Mutating a nanobody against a bacterial DUF968 domain-containing protein

Target sequence: MRKADKSHMNRIAEIGCILCDHLGYGRTPAHLHHIREGQGMSQRASNFLVVPLCPEHHQGNSGVHGLGEKGFYTRYKLSELDLLAMTIEKLYDNIR

Starting nanobody, numbered sequentially along the chain: QVKLEESGGGSVQTGGSLRLTCAASGRNVILYLLGWFRQAPGKEREFVSGILILIGVIGYADSVKGRFTISRDNAKNTVDLQMNSLKPEDTAIYYCAAITKPLYSPTGRAKLYWGQGTQVTVSS

Folding the sequences together gives this model.
């Protein structure tokens, strides 16, 4: 008997870093990042507001926290909501 | 390209209800998500609710759980947001949001699109 299907967040983690995938660097292990864009003042993020990012693209100098929102967009021409759209597309591709 | 049209906004008293509708129109697109964000004056746009179309997963912001219900007709590219027990804090412009990709563009990527917004005002 197969284990039960993995949760939404586990399926997202299995994608690997969504920014590395976009940049063509191959699959890189990722942690889940609850994006700040769209959360307002809430302490909890919705399951909808999660993207997978490797440590460098999450916390490093070239990542969302290191560059900040404006710097990240300038560098990659992508917002956190763009990363979300790419994540959801990849999730659907992996389900087929 | 997708076009998003919101309707159903307006003014109500605290405790009242409103129902918003978003119609997504456009040919030859894959629709991944339909949902709602809102923006109050002086604040950043925030997530309210959404549906992952192909797998049926629904999400709500904590501030609206139990008061708002998102639904869609399986045959239509529309979603409704039933807003009950409205509070002054719910006053905002409500934007429909969609994540779509062109059906016949395998090198393109999914992008998020916004409607023009509809005003909801909840008075004391």
């Amino acid at each position: 008997m197969r284990k039960a299907d993995k949760s939404h967040m586990n399926r997202i983690a299995e994608i690997g870093c969504i920014l590395c995938d976009h940049l063509g660097y191959g699959r890189t292990p990722a942690h889940l990042h609850h994006i700040r864009e769209g959360q307002g003042m809430s302490q909890r993020a919705s399951n909808f507001l999660v993207v997978p990012l490797c440590p460098e693209h999450h916390q490093g100098n070239s990542g969302v926290h290191g560059l900040g929102e404006k710097g990240f967009y300038t560098r990659y021409k992508l917002s956190e909501l763009d990363l979300l759209a790419m994540t959801i597309e990849k999730l659907y591709d992996n389900i087929r | 390209q997708v076009k998003l049209e919101e309707s159903g906004g307006g003014s109500v008293q605290t405790g009242g209800s409103l129902r918003l509708t978003c119609a997504a129109s456009g040919r030859n697109v894959i629709l991944y998500l339909l949902g709602w964000f809102r923006q109050a004056p002086g604040k950043e746009r925030e997530f309210v609710s959404g549906i992952l179309i192909l797998i049926g997963v629904i999400g709500y912001a904590d501030s609206v759980k139990g008061r708002f219900t998102i639904s869609r007709d399986n045959a239509k590219n529309t979603v409704d947001l039933q807003m009950n027990s409205l509070k002054p804090e719910d006053t905002a412009i409500y934007y429909c949001a969609a994540i779509t990709k062109p059906l016949y563009s395998p090198t393109g990527r999914a992008k998020l699109y916004w409607g023009q917004g509809t005003q909801v005002t909840v008075s004391s």

All structures and effects here come from computational prediction, and none has been confirmed by experiment.

1. Y32S+L54W+G108V+L112M. Binder Y32 lay against target I88, E89 and Y92, while L54 met target Y92, G108 grazed E89 and L112 touched L81. Computed binding fell sharply, and the parent sequence was kept. W54 and M112 held their partners and V108 had none, but S32 only brushed target I88, so losing the tyrosine ring probably hurt.

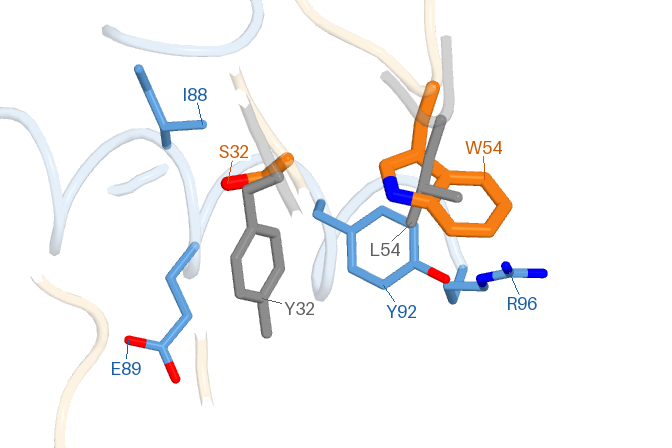
Y32S and L54W near target I88, E89 and Y92, with old side chains gray, new ones orange and target residues blue. Dashes in these pictures mark polar contacts in a single prediction; some don't hold up in repeat predictions, and the text doesn't count them.

2. L54K+V57F+G59S+I99Y. L54 touched target Y92, V57 and G59 skimmed target F48, and I99 met A85. The predicted loss was large. All four gained contacts, including F57 with target A4, D5 and H8, and Y99 with L84 and I88. However, binder A110 and W114 lost packing, perhaps because the bulky tyrosine displaced CDR3.

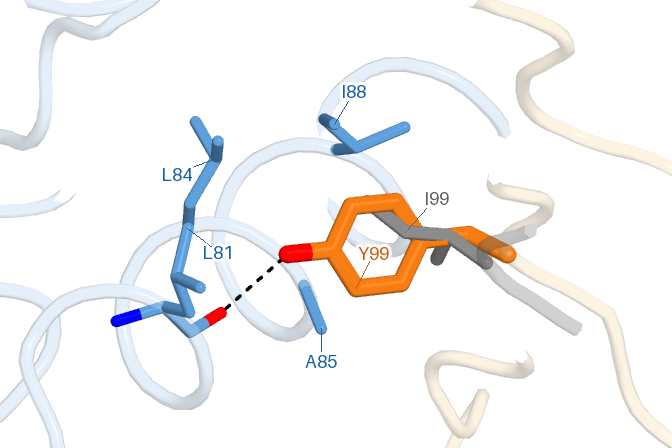
I99Y beside target L81, L84, A85 and I88.

3. L33K+L54F+I58Q. L33 rested on target F48, which I58 grazed, and L54 on target Y92. Predicted binding was much weaker, with no reliable placement of the nanobody. Putting a charge against the target's F48 ring is one possible cause.

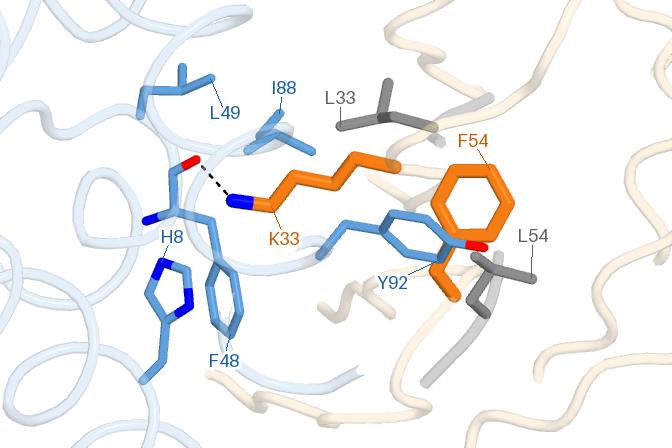
L33K and L54F with target F48, L49, I88 and Y92.

4. Y32N+I58M+R109Y. Y32 covered target I88, E89 and Y92, I58 brushed target F48, and R109 met M86. The modelled interaction got far weaker. In a shifted pose, N32 touched only target A85, M58 and Y109 contributed little contact, and binder F47 lost its backbone hydrogen bond to target G38. Asparagine probably cannot replace the ring's broad surface.

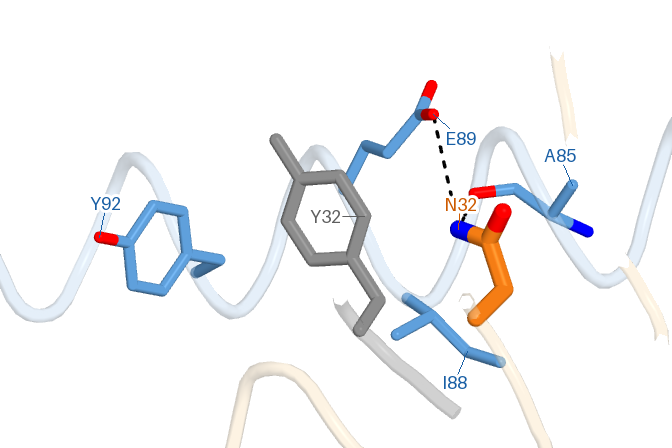
Y32N near target A85, I88, E89 and Y92.

5. L33A+L52N+I53K+I99L. Both leucines contacted target F48, L52 also reached target I88, I99 met A85, and I53 had no steady partner. Computed binding went down. The nanobody shifted, L99 moved to target L81 and L84, and N52 merely grazed I88. Although A33 still touched target F48, thinner hydrophobic cover there may explain the loss.

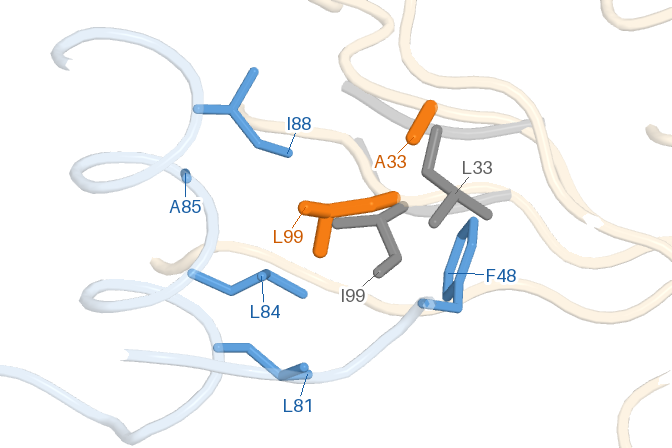
I99L and L33A with target F48, L81, L84 and A85.

6. L33Y+G50I+R109A. L33 sat on target F48, G50 skimmed it, and R109 touched target M86. These mutations were predicted to weaken binding. Y33 reached target L49, L84 and I88, and I50 met F48 and L49, but binder F47 and L52 came off target F48. The added bulk may have crowded them out.

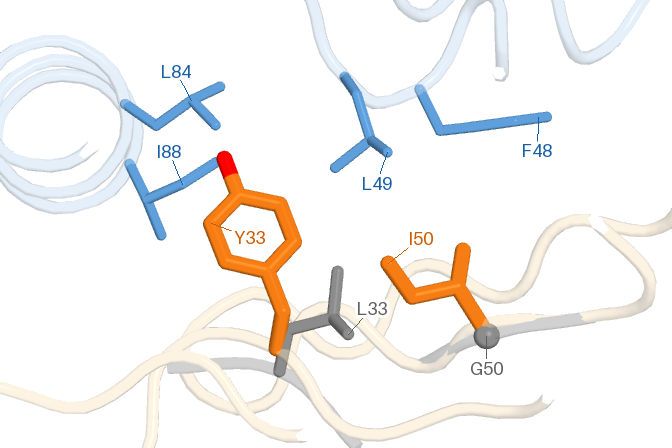
L33Y and G50I among target F48, L49, L84 and I88.

7. L33F+V57F+G59I+L112F. L33 contacted target F48, as V57 and G59 did faintly, and L112 met target L81. Predicted binding was about unchanged, so the parent sequence stayed. In a different pose, F33 met target L49, F57 the helix around H8, I59 F48, and F112 G38 and L81. Staying hydrophobic apparently allowed a comparable fit.

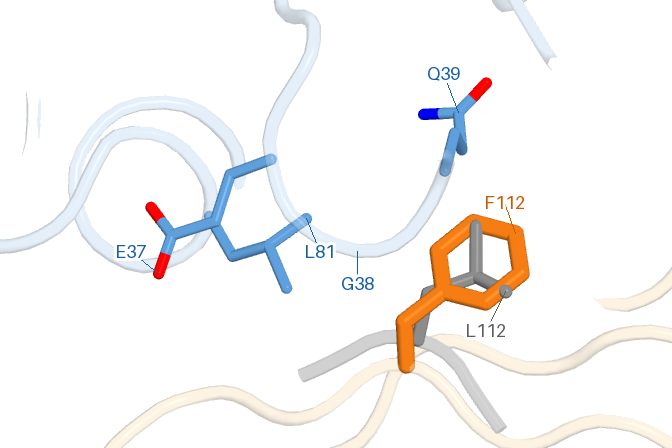
L112F near target E37, G38, Q39 and L81.

8. Y32E+L52F+L54M. Y32 and L54 shared target Y92, with Y32 also on target I88 and E89, while L52 bridged target F48 and I88. A large predicted loss followed, without a dependable pose. The new glutamate may have been repelled by target E89.

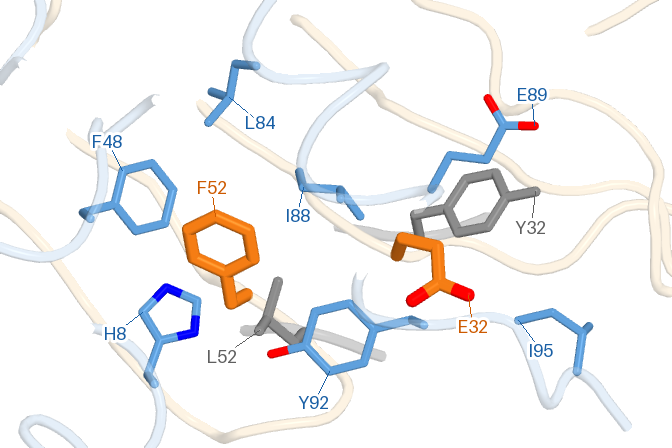
L52F and Y32E with target F48, I88, E89 and Y92.

9. L52E+I55F+I99E+R109N. L52 touched target F48 and I88, I55 grazed target L91 and I95, I99 met A85, and R109 M86. Computed binding dropped steeply, and no pose could be trusted. Burying two carboxylates against nonpolar surface was probably costly.

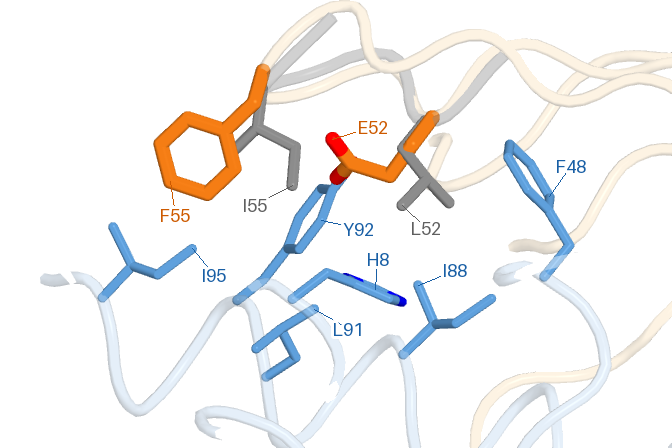
I55F and L52E near target F48, I88, L91 and I95.

10. V29I+I30R+I58P. Neither CDR1 residue had a steady contact, and I58 only brushed target F48. Predicted binding was stronger, and this mutant became the parent sequence. R30 formed a salt bridge with target E89, and as the pose shifted, binder Y32 hydrogen-bonded to the same glutamate. That pairing is the likeliest reason, though I29 and P58, with little or no contact, could have helped shape the loops.

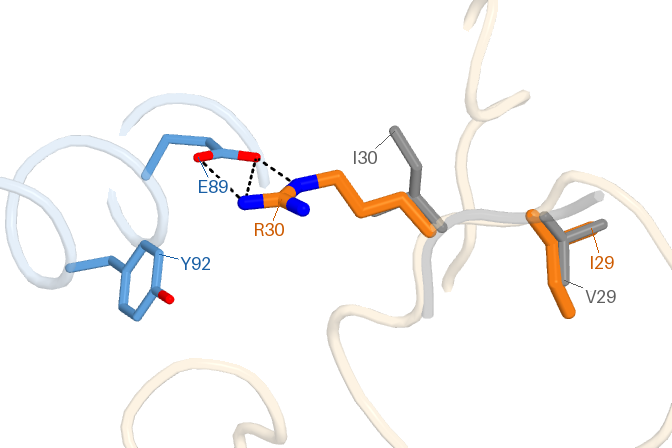
I30R and V29I with target E89 and Y92.

11. Y32V+P58E+G59W+L112N. Y32 now lay on target A85 and I88 and bonded to E89, P58 and G59 skimmed target F48, and L112 touched target E37. The modelled interaction got much weaker, leaving the pose uncertain. Valine offers neither tyrosine's ring nor its hydroxyl, which plausibly contributed.

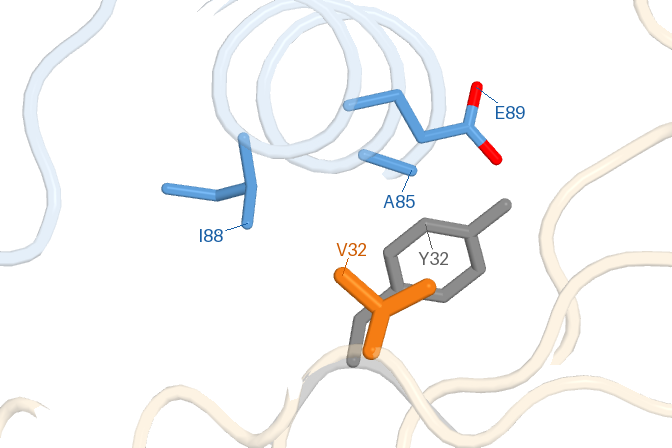
Y32V beside target A85, I88 and E89.

12. L54F+G59S+R109K. L54 contacted target I88 and Y92, G59 grazed target F48, and R109 hydrogen-bonded to target Y73. Computed binding went far down. F54 kept its partners and S59 pressed on target F48, while K109 switched to target K77 and D82. Binder L33 and F37 lost packing, suggesting that the disturbance spread beyond the mutated sites.

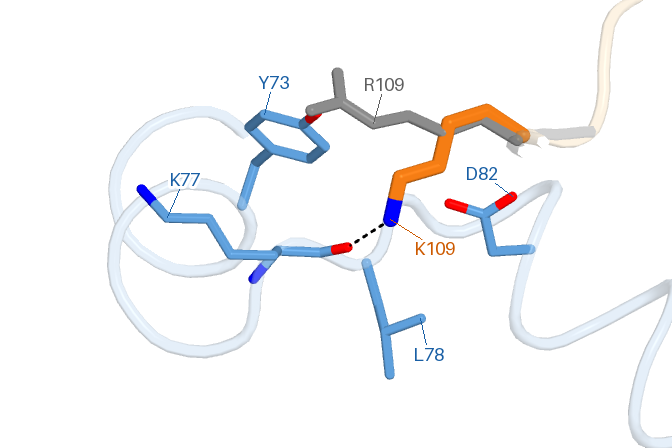
R109K near target Y73, K77, L78 and D82.

13. R30K+L52V+L54F. R30 paired with target E89, L52 met target F48 and I88, and L54 met I88 and Y92. Predicted binding held roughly level, and the parent sequence was retained. The pose shifted and K30 bonded to target Y92 instead, while V52 kept its partners and F54 added target L91 and I95. Wider packing may have offset the lost bonds to target E89.

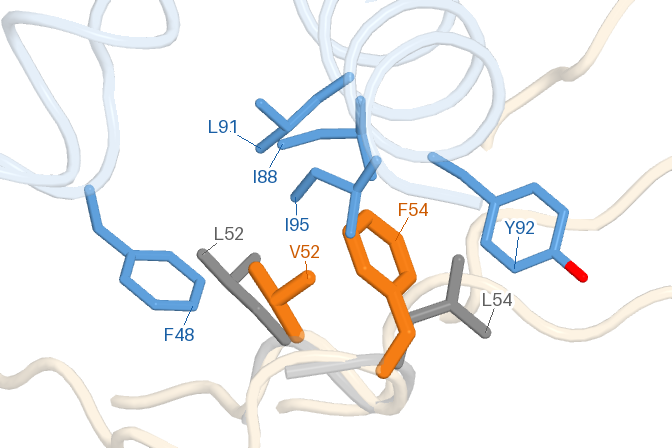
L54F and L52V with target F48, I88, L91, Y92 and I95.

14. L52S+V57I+G59N+L112G. L52 spanned target F48 and I88, V57 met target H8, G59 brushed F48, and L112 touched E37. The predicted loss was large, with no credible pose. Trimming two leucines to serine and glycine likely removed too much packing surface.

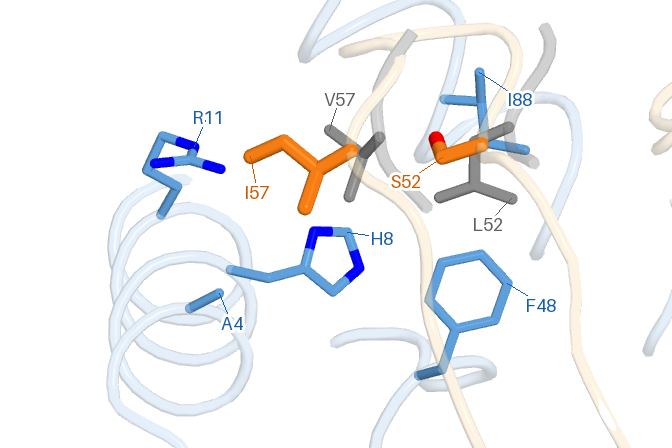
L52S and V57I near target A4, H8, F48 and I88.

15. Y32H+G59P+I99V+A110I. Y32 bonded to target E89, G59 grazed target F48, and I99 and A110 met target L81, with A110's backbone bonded to D82. The set was predicted to weaken binding greatly. No reliable pose emerged, so contacts cannot explain it, though proline could have distorted the strand following the CDR2 turn.

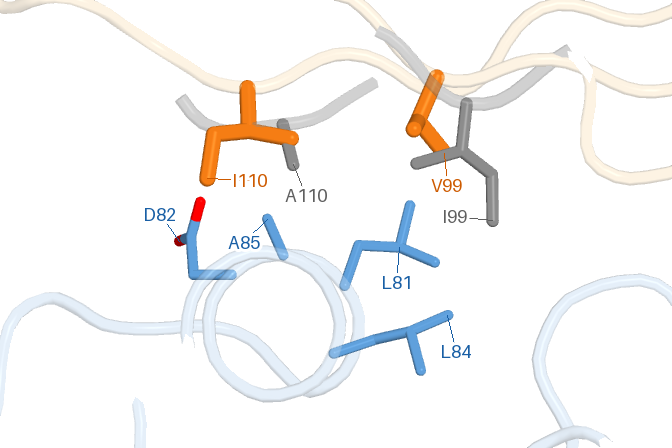
A110I and I99V beside target L81, D82, L84 and A85.

16. G50Y+I51V+L52N+L54Y. G50 and I51 skimmed target F48, while the two leucines covered target F48, I88 and Y92. Predicted binding was far weaker and the placement unresolved. Crowding at binder position 50 and polarity at 52 are both plausible causes, as in mutants 6 and 5.

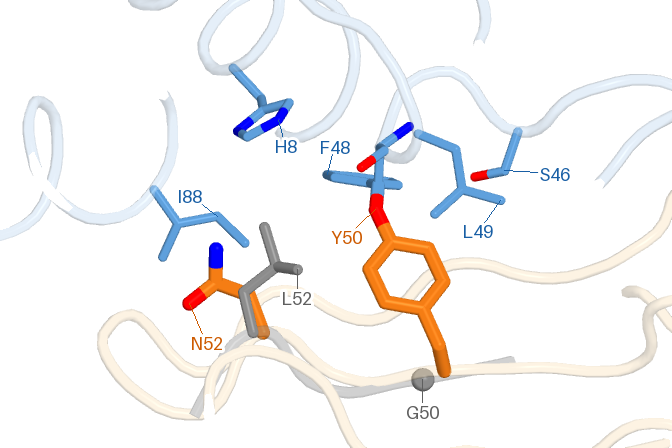
G50Y and L52N near target S46, F48, L49 and I88.

17. L33F+L52M+L112K. L33 and L52 shared target F48, L52 also touched target I88, and L112 met E37. Computed binding fell heavily. Yet F33 added target I88, M52 added H8, and K112 formed a salt bridge with target D82. Framework E44 lost its hold on target S42 and Q43, which may have outweighed those additions.

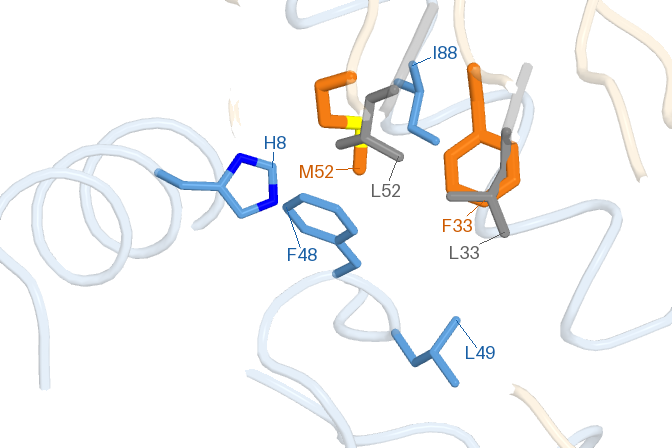
L52M and L33F with target H8, F48, L49 and I88.

18. Y32I+I55L+A110L. Y32 engaged target A85, I88 and E89, I55 lay on target L91, Y92 and I95, and A110 sat against L81 and D82. The modelled interaction weakened greatly, without a trustworthy pose. Isoleucine's side chain cannot hydrogen-bond to target E89, and leucine may be too large for binder position 110.

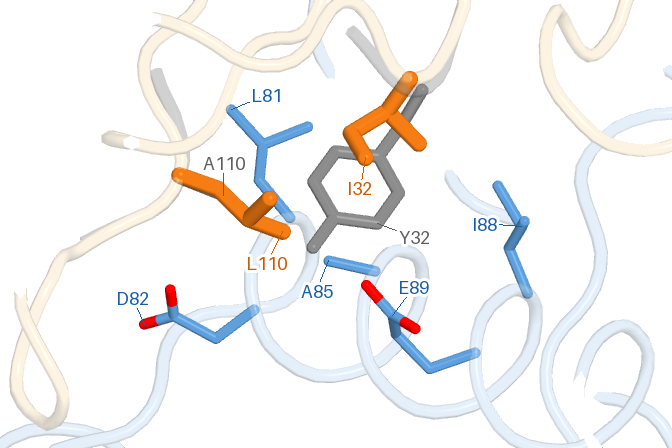
A110L and Y32I near target L81, D82, I88 and E89.

19. L31I+G56D+V57F+L112M. L31 and G56 had no steady partners, V57 touched target H8, and L112 met target E37. Computed binding went up, and these mutations were kept. F57 spread across target A4, H8 and F48, and binder L33 gained target L49. M112 stayed on target E37, while I31 and D56 remained unengaged. The larger ring is the likeliest contributor, but V57F was never tested alone and also appeared in mutants 2 and 7, which brought no gain.

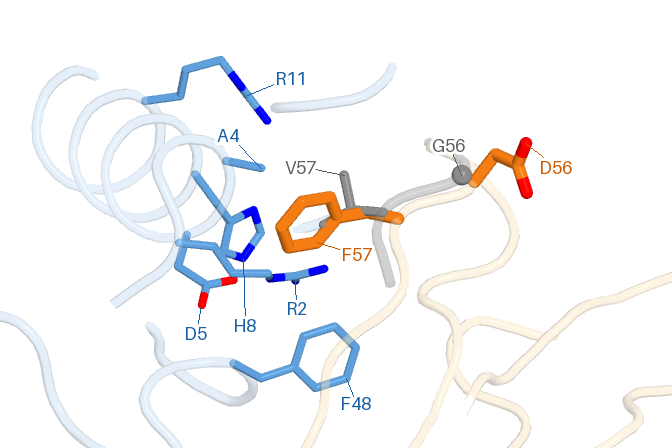
V57F and G56D with target A4, D5, H8 and F48.

The best design by predicted binding was mutant 19, carrying V29I+I30R+L31I+G56D+V57F+I58P+L112M relative to the start: QVKLEESGGGSVQTGGSLRLTCAASGRNIRIYLLGWFRQAPGKEREFVSGILILIDFPGYADSVKGRFTISRDNAKNTVDLQMNSLKPEDTAIYYCAAITKPLYSPTGRAKMYWGQGTQVTVSS

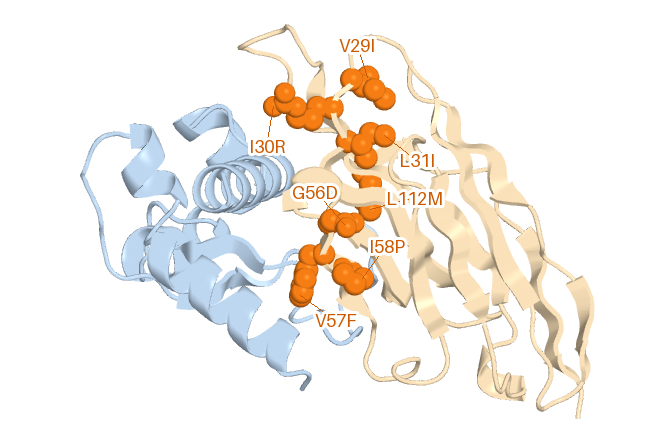
The final complex, with the target pale blue, the binder pale orange and side chains that differ from the start as orange spheres.

Because mutations always came in groups, preferences at single positions remain inferences. The predictions favored hydrophobic cover over target F48 and L49 and along the helix from L81 to I95, with polar partners for target E89. On the binder, that meant arginine at 30 for the salt bridge and tyrosine at 32 for both packing and hydrogen bonding. Every mutant that replaced Y32 showed a large predicted loss.

They also favored medium aliphatic side chains at binder positions 33, 52, 54, 55 and 99, with phenylalanine sometimes tolerated at 33 and 54. The best design had an aromatic ring at 57 facing the target's first helix, arginine at 109, a small alanine at 110 and a nonpolar residue at 112. Its framework residues F37, E44, R45 and F47 held the target loop from G38 to Q43.

The predictions argued against charged or polar side chains at binder positions 33, 52, 99 and 112, and against bulk at 50 and 110. Extra contacts were no guarantee of stronger predicted binding, especially when existing ones were lost elsewhere.